# An antibody Fv at the phenylalanine loop of ClpS

A phenylalanine projects from a loop of the ATP-dependent Clp protease adapter protein ClpS from Paracoccaceae, just after a pair of aspartates. The binder that surrounds it is an antibody Fv. All structures and binding outcomes described here come from computation, and none from experiment.

Target sequence: MSEKVVLLPKTATRSAPARPALHRVLLVNDDFTPRDFVVTVLGAVFRMGPERARGVMLTAHRRGCCVVAVFTREVAETKAGQATAMGTRAGYPLRFTTEPEC

Starting design: VH: EVKLQESGPGLVAPSQSLSITCTVSGFSLSSDIFNWVRQPPGKGLEWLGMIYALGSIKYNSALKSRLSISKDNSKSQVFLKMNSLQTDDTARYYCARIEFVDPGTIEFYWGQGTSVTVSS VL: DIELTQSPASLAVSLGQRATISCRASKSSPNKDRNYMFWYQQKPGQPPKLLIYLVSKRSSGVPDRFWGSGSGTDFTLNIHPVEEEDAATYYCQHNLDGVFTFGAGTKLEIK

This is the structural model for those sequences.
Amino acid sequence: MSEKVVLLPKTATRSAPARPALHRVLLVNDDFTPRDFVVTVLGAVFRMGPERARGVMLTAHRRGCCVVAVFTREVAETKAGQATAMGTRAGYPLRFTTEPEC
Amino acid sequence: EVKLQESGPGLVAPSQSLSITCTVSGFSLSSDIFNWVRQPPGKGLEWLGMIYALGSIKYNSALKSRLSISKDNSKSQVFLKMNSLQTDDTARYYCARIEFVDPGTIEFYWGQGTSVTVSS
Amino acid sequence: DIELTQSPASLAVSLGQRATISCRASKSSPNKDRNYMFWYQQKPGQPPKLLIYLVSKRSSGVPDRFWGSGSGTDFTLNIHPVEEEDAATYYCQHNLDGVFTFGAGTKLEIK
Repeated sequence: MSEKVVLLPKTATRSAPARPALHRVLLVNDDFTPRDFVVTVLGAVFRMGPERARGVMLTAHRRGCCVVAVFTREVAETKAGQATAMGTRAGYPLRFTTEPEC
Repeated sequence: EVKLQESGPGLVAPSQSLSITCTVSGFSLSSDIFNWVRQPPGKGLEWLGMIYALGSIKYNSALKSRLSISKDNSKSQVFLKMNSLQTDDTARYYCARIEFVDPGTIEFYWGQGTSVTVSS
Repeated sequence: DIELTQSPASLAVSLGQRATISCRASKSSPNKDRNYMFWYQQKPGQPPKLLIYLVSKRSSGVPDRFWGSGSGTDFTLNIHPVEEEDAATYYCQHNLDGVFTFGAGTKLEIK
């Protein structure tokens, strides 16, 4: 299954043709997971460069959470689960969640 | 039942090194975070450092130059080494295990501690 | 570097009354929903026991007469009604980015 990111206007149309439902993946802040580990997970699971990963981590720290990526539902759930499991294996309370984009 | 047992030298001369071992029994978990905390007689708690499941370490910055924390997962042991002891390092030394049952549920397990006296 | 100022240093409370212990942090993070503020009880000759985690959640087996609250820089542990077994020293503790900071402790005595 290829990963797909589909950009749709969030407010542009209510009658758009049927497309795969999009879900955003969120990083939920915690203060136990080391910053370097979060950067590593964002790179490994979401292919995020280090500077963008640090920006996401900082936003989550300041705001409580941060959107990491947008995928189809099944891909978003798989990616969030993979990233959360990396934290669990390391003994961290690292959590990624999903929610509908629209 | 999970138990933590600290084992150390009891009495140490000034300027010598301290080595303490925390042995974990009851089951073997490689995903836990372990802390070292000390308490001088009649005083409060002072955090020394922690070791994460994958081996990265955080130290109390004021003591970092004298501390070394390590572990051996195959023996279910966590180690504390402290150099250049002085009399004010006299304390009870605890290991403590933190478990995140899920990201929002935390359990702490403390050993009984081992007493270390630094005296000539 | 977060410093914790715990007050009072000691407190004497009658059975059945309310004990309130304060912990003030030198820095705040008002936009955080997950604050790693902990409260511990320590009786003489025993290791600390976790009472409260994440500001207000009770650890397993902790009676509901213990509760924590607070936000920003100001946190409290409340005990009501106070019982004889509550005579102990209480510590607050904060974790930020893997660094632990303990308050100096509050000794609770029963009048």

Numbering is sequential along each chain, and residues without a heavy-chain or light-chain label belong to the target. At the start, Phe32 lies among heavy-chain Ile98 and Phe100 and light-chain Tyr36, Phe38, Asn95 and Phe100. The light chain also meets Asp30, Asp31 and Arg35, while the heavy chain covers the stretch from Ala90 to Arg95.

## The heavy-chain loops from Ala90 to Arg95

The first step puts aspartate in place of heavy-chain Gly104, a CDR-H3 residue with no lasting target contact. Predicted affinity is higher, and the variant becomes the working design. The aspartate forms a salt bridge with Arg95, and this pairing of opposite charges probably accounts for the gain.

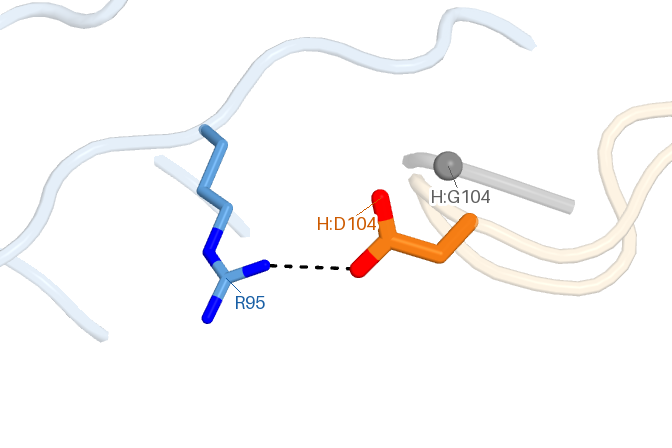
Aspartate (orange) in place of heavy-chain Gly104 (gray), with target Arg95 (blue). The close-ups each come from a single predicted structure, whose polar contacts are dashed; some don't hold up in repeat predictions, and the text doesn't count them.

The next step sets tyrosine in place of heavy-chain Pro103, which rests on Pro93 and Arg95. With it come isoleucine in place of light-chain Arg34, now hydrogen-bonded to the Pro93 backbone, and arginine in place of light-chain Leu96, which grazes Asp31. The variant ranks far worse and is dropped. It cannot be placed reliably on the target, so the contacts offer no explanation.

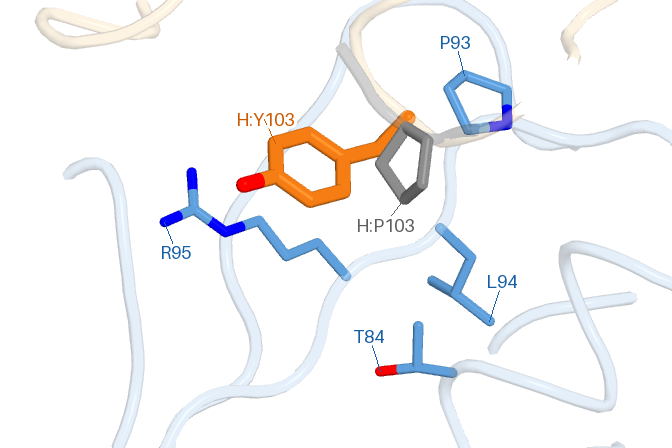
Tyrosine in place of heavy-chain Pro103, with target Thr84, Pro93, Leu94 and Arg95.

Heavy-chain Phe100 lies against Phe32, Tyr92 and Pro93, while light-chain Asp97 pairs with Arg35, touches His61 and makes a backbone hydrogen bond to Asp31. With tryptophan in place of the former and serine in place of the latter, computed binding goes down, and neither is kept. The binding geometry is uncertain; an oversized ring or the missing charge could be responsible.

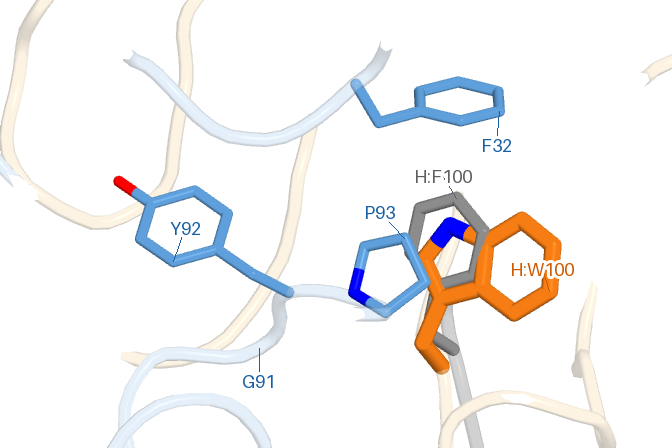
Tryptophan in place of heavy-chain Phe100, with target Phe32, Tyr92 and Pro93.

Phenylalanine then goes in place of heavy-chain Tyr52, which contacts Phe32, Pro34 and Tyr92. The same step puts isoleucine in place of heavy-chain Ser31, which skims Arg89 through Gly91, and serine in place of light-chain Gly98, whose backbone bonds to that of Asp31. This combination is predicted to bind worse and is set aside. No dependable structure emerges to suggest why.

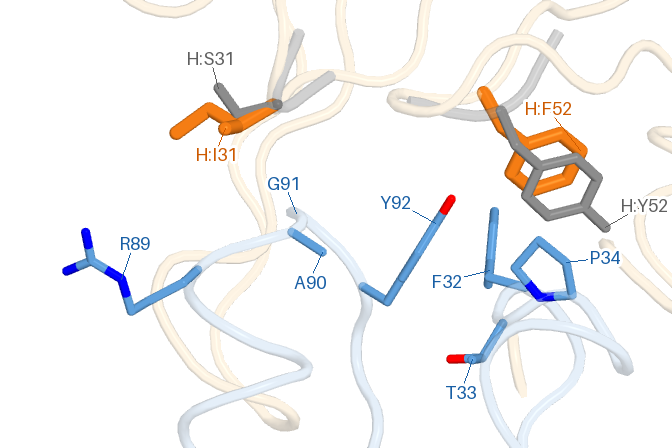
Phenylalanine in place of heavy-chain Tyr52 and isoleucine in place of heavy-chain Ser31, with target Phe32 to Pro34 and Arg89 to Tyr92.

Tyrosine in place of heavy-chain Phe100 adds only a hydroxyl to the ring that meets Phe32, Tyr92 and Pro93. Predicted affinity is far lower, so the phenylalanine stays. The variant's position is unreliable, but a plausible reading is that this nonpolar niche has neither room nor a partner for a hydroxyl.

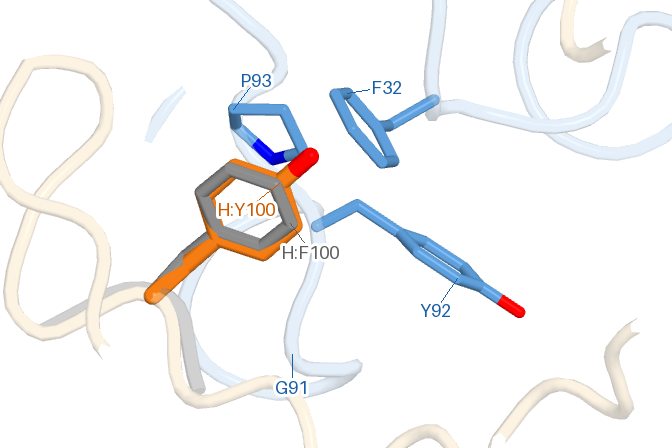
Tyrosine in place of heavy-chain Phe100, laid onto the earlier pose, with target Phe32, Tyr92 and Pro93.

Leucine in place of the same heavy-chain Phe100 is paired with tyrosine in place of heavy-chain Leu54, which leans on Phe37. The pair ranks far worse and is discarded. The prediction settles on no clear arrangement. Leucine may be a poor substitute for a flat aromatic face, though the other change could share the blame.

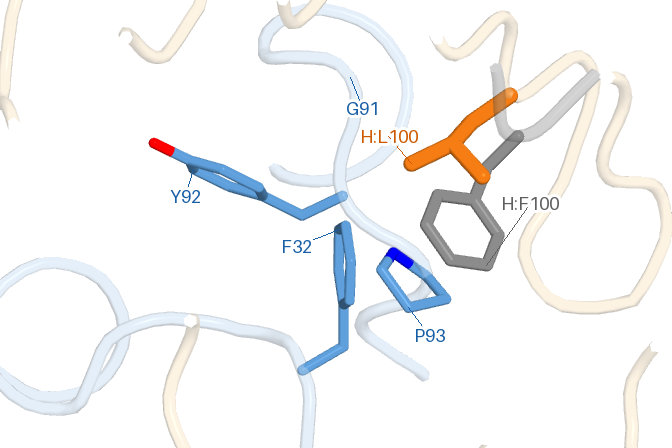
Leucine in place of heavy-chain Phe100, with target Phe32, Tyr92 and Pro93.

## The light-chain edge near Asn29 and Asp31

This step puts proline in place of light-chain Asp33, which has no persistent target contact, and alanine in place of light-chain Gly98, the backbone partner of Asp31. Computed binding goes up, and both enter the working design. The proline settles against Val28, Asn29 and Gly64, and the alanine keeps the backbone bond. Light-chain Lys32 gains a salt bridge with Asp31, while light-chain Asn31 loses its bond to the Asn29 backbone. New packing, stiffer loops and less negative charge near the target's aspartates may all contribute.

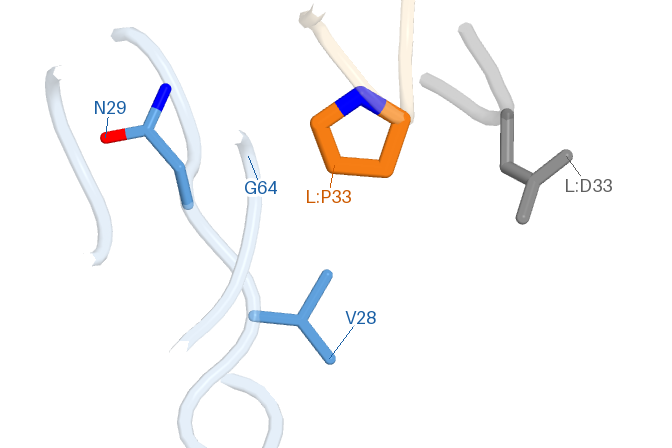
Proline in place of light-chain Asp33, with target Val28, Asn29 and Gly64.

## The pocket around Phe32 and its rim

Heavy-chain Tyr52 hydrogen-bonds to the Phe32 backbone and lies against Phe32, Pro34 and Tyr92. Glutamine goes in its place, together with arginine in place of light-chain Asn95, another neighbour of Phe32. The result is predicted to bind worse and is not carried forward. Glutamine keeps the bond but not the packing. The arginine reaches Asp31 and Phe32, yet light-chain Ala98 loses its bond to Asp31 and heavy-chain Met50 leaves Phe32. These losses seem to outweigh the additions.

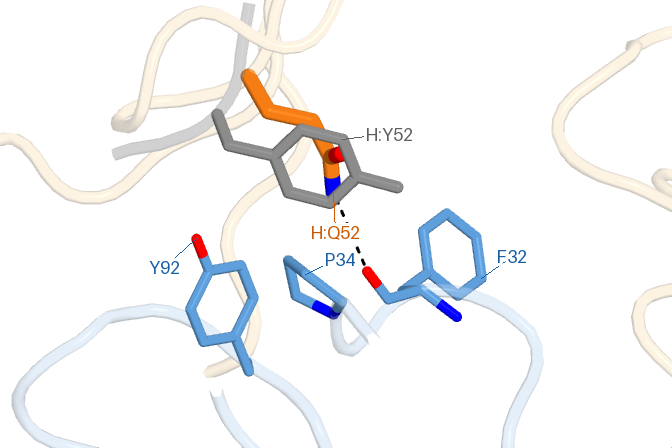
Glutamine in place of heavy-chain Tyr52, with target Phe32, Pro34 and Tyr92.

Tryptophan in place of heavy-chain Tyr52 comes next, with phenylalanine in place of heavy-chain Ile98, which also touches Phe32. Predicted affinity is lower, and the working design stands. Both new rings meet Phe32, but the tryptophan misses Pro34 and light-chain Phe100 loses touch with Phe32. The added bulk may distort the pocket.

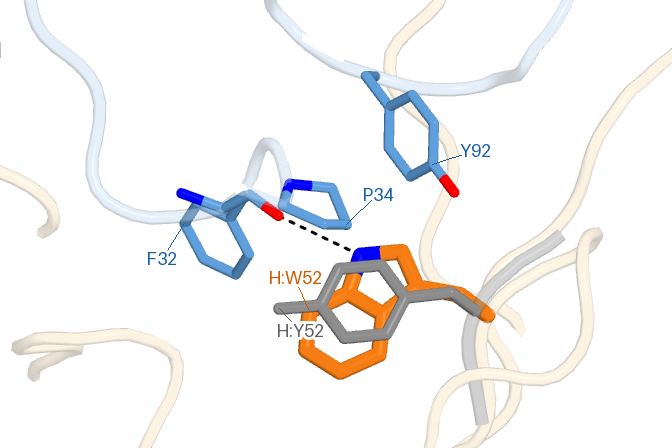
Tryptophan in place of heavy-chain Tyr52, with target Phe32, Pro34 and Tyr92.

At the rim, phenylalanine goes in place of heavy-chain Leu54, which contacts Phe37 and Tyr92, and arginine in place of heavy-chain Pro103, which contacts Pro93 and Arg95. Computed binding goes down steeply, and both are abandoned. Without a trustworthy structure, repulsion between the new arginine and Arg95 is only a conjecture.

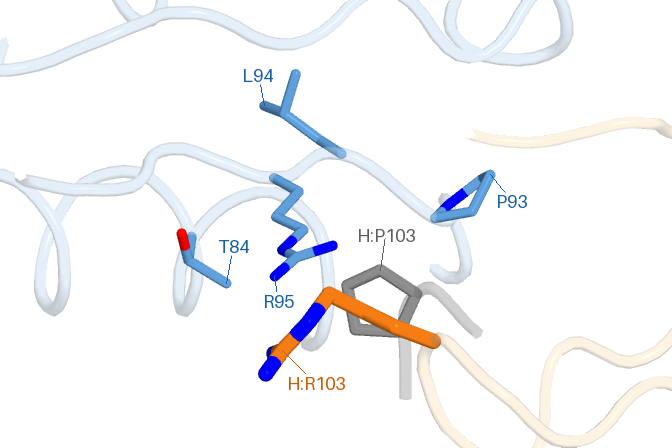
Arginine in place of heavy-chain Pro103, with target Thr84, Pro93, Leu94 and Arg95.

Another step combines glycine in place of heavy-chain Ala53, which brushes Ala90, with leucine in place of heavy-chain Ile98, beside Phe32. It ranks better, and both changes are kept. The leucine still meets Phe32, the glycine makes no stable contact, and heavy-chain Met50 and light-chain Phe100 come away from Phe32. These contacts do not explain the gain.

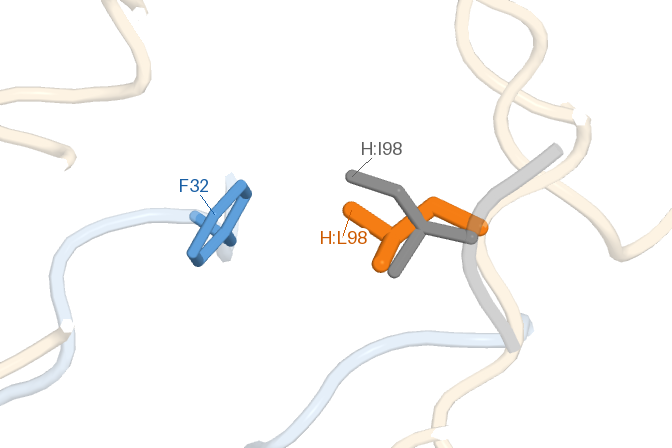
Leucine in place of heavy-chain Ile98, with target Phe32.

Serine in place of heavy-chain Pro103, now against Thr84, Pro93 and Arg95, accompanies tryptophan in place of light-chain Tyr36, which spans Asp30, Asp31 and Phe32. The variant is predicted to bind far worse and is dropped. The serine retains only Pro93. The tryptophan bonds to the Asp30 backbone but packs only against Phe32, and light-chain Pro33 slips off Asn29. Thinner packing on both flanks is a likely cause.

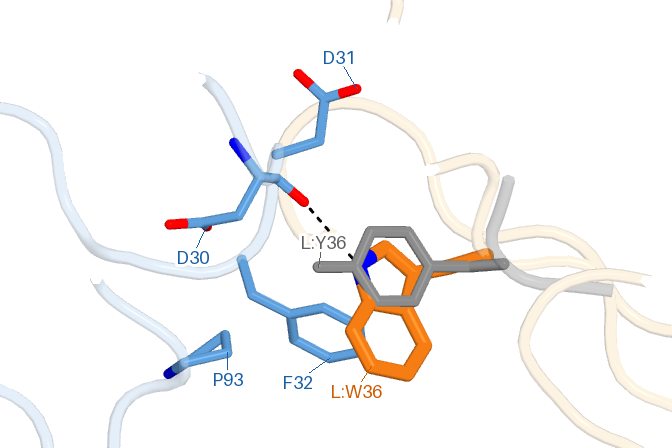
Tryptophan in place of light-chain Tyr36, with target Asp30, Asp31, Phe32 and Pro93.

## The flanks near Tyr92 and Arg62

Aspartate now goes in place of heavy-chain Tyr52, still in contact with Phe32, Pro34 and Tyr92. Alongside come arginine in place of light-chain Lys32, the salt-bridge partner of Asp31, and leucine in place of light-chain Asn95, next to Phe32. Predicted affinity is higher, and all three join the working design.

The Fv shifts on the target. The aspartate touches Ala90 and hydrogen-bonds to Tyr92, the leucine meets Phe32, and the arginine bonds to the Arg62 backbone and, through its own backbone, to Asn29. Heavy-chain Ile33 gains Phe32, Gly91 and Tyr92, while the losses include the salt bridge from heavy-chain Asp104 to Arg95. A less polar pocket and a closer fit near Tyr92 may explain the result, but no single change can be credited.

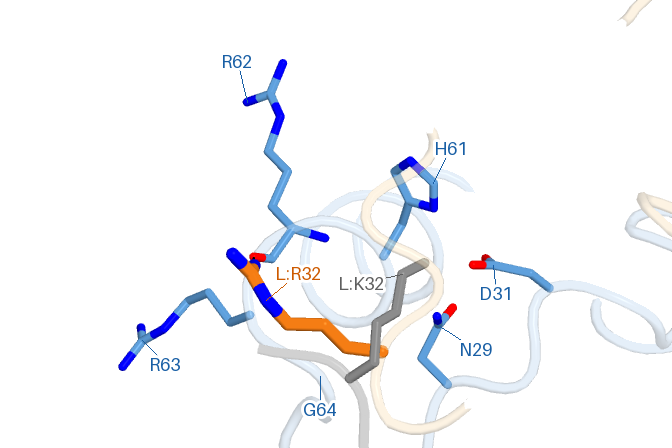
Arginine in place of light-chain Lys32, with target Asn29, Asp31 and His61 to Gly64.

Valine in place of heavy-chain Asp32 alters a CDR-H1 residue with no regular target contact. The design ranks far worse, so the aspartate remains. Valine makes no such contact either, but the Fv moves: heavy-chain Ile33 leaves Gly91 and Tyr92, and heavy-chain Gly53 loses a backbone bond it has formed with Ala90. The aspartate may support the loop shape behind those contacts.

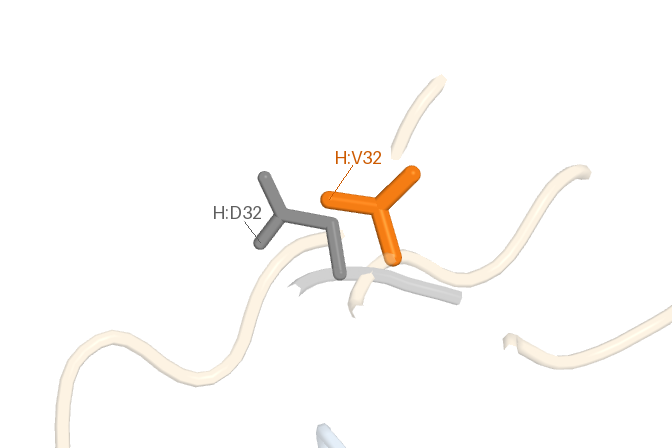
Valine in place of heavy-chain Asp32, with no target residue near enough to be drawn.

Nearby, threonine goes in place of heavy-chain Ser30, which grazes Arg89, and glycine in place of heavy-chain Ser31, which lightly meets Thr88, Arg89 and Gly91. Asparagine in place of light-chain Ser29, which has no settled contact, completes the step. Computed binding goes down sharply, and none is retained. Both new heavy-chain residues make backbone bonds with Ala90 in a shifted complex, but heavy-chain Gly53 loses its own, and heavy-chain Ile33 again leaves Gly91 and Tyr92. Even restored salt bridges to Arg95 and Asp31 apparently fail to compensate.

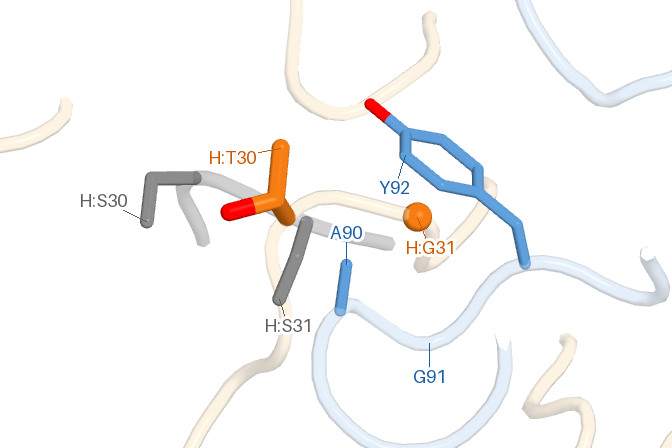
Threonine and glycine in place of heavy-chain Ser30 and Ser31, with the old binder laid onto the new pose beside target Ala90, Gly91 and Tyr92.

Leucine in place of heavy-chain Asp52 exchanges the side chain that touches Ala90 and bonds to Tyr92 for a nonpolar one of similar shape. Predicted affinity is lower, and the aspartate is kept. The leucine lies against Phe32 as the Fv moves, and the Arg95 salt bridge returns, but heavy-chain Ile33 and Gly53 lose their hold on Ala90 through Tyr92. The aspartate's hydrogen bond probably helps secure that arrangement.

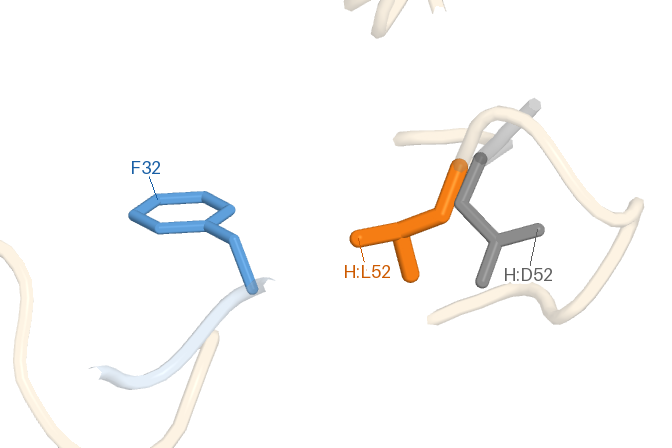
Leucine in place of heavy-chain Asp52, with the old binder laid onto the new pose beside target Phe32.

## The whole interface

The best design overall carries heavy-chain Asp52, Gly53, Leu98 and Asp104 and light-chain Arg32, Pro33, Leu95 and Ala98. It ranks far better than the start, and its interface is predicted with confidence.

Final design: VH: EVKLQESGPGLVAPSQSLSITCTVSGFSLSSDIFNWVRQPPGKGLEWLGMIDGLGSIKYNSALKSRLSISKDNSKSQVFLKMNSLQTDDTARYYCARLEFVDPDTIEFYWGQGTSVTVSS VL: DIELTQSPASLAVSLGQRATISCRASKSSPNRPRNYMFWYQQKPGQPPKLLIYLVSKRSSGVPDRFWGSGSGTDFTLNIHPVEEEDAATYYCQHLLDAVFTFGAGTKLEIK

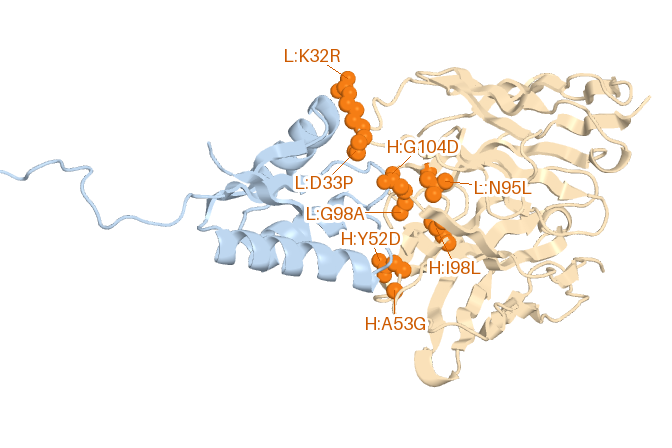
The final complex, with the target pale blue, the binder pale orange and side chains that differ from the start as orange spheres.

The predictions favor a largely nonpolar pocket for Phe32, combining the rings of heavy-chain Phe100 and light-chain Tyr36 and Phe100 with aliphatic heavy-chain Ile33 and Leu98 and light-chain Leu95 and Ala98. On one flank they favor a close fit to Ala90 through Tyr92, with a short hydrogen-bond acceptor at heavy-chain position 52, backbone contact from heavy-chain Gly53 and, apparently in support, heavy-chain Asp32. On the other, light-chain Arg32 and Pro33 supply hydrogen bonds and compact packing around Asn29, though neither is tested alone.

The predictions disfavor a hydroxyl on heavy-chain Phe100 and nonpolar replacements for heavy-chain Asp32 or Asp52. Combinations that put larger rings in the pocket or replace heavy-chain Phe100 or Pro103 also rank worse. A salt bridge to Arg95 can raise predicted affinity, but it does not appear worth trading for the fit around Tyr92.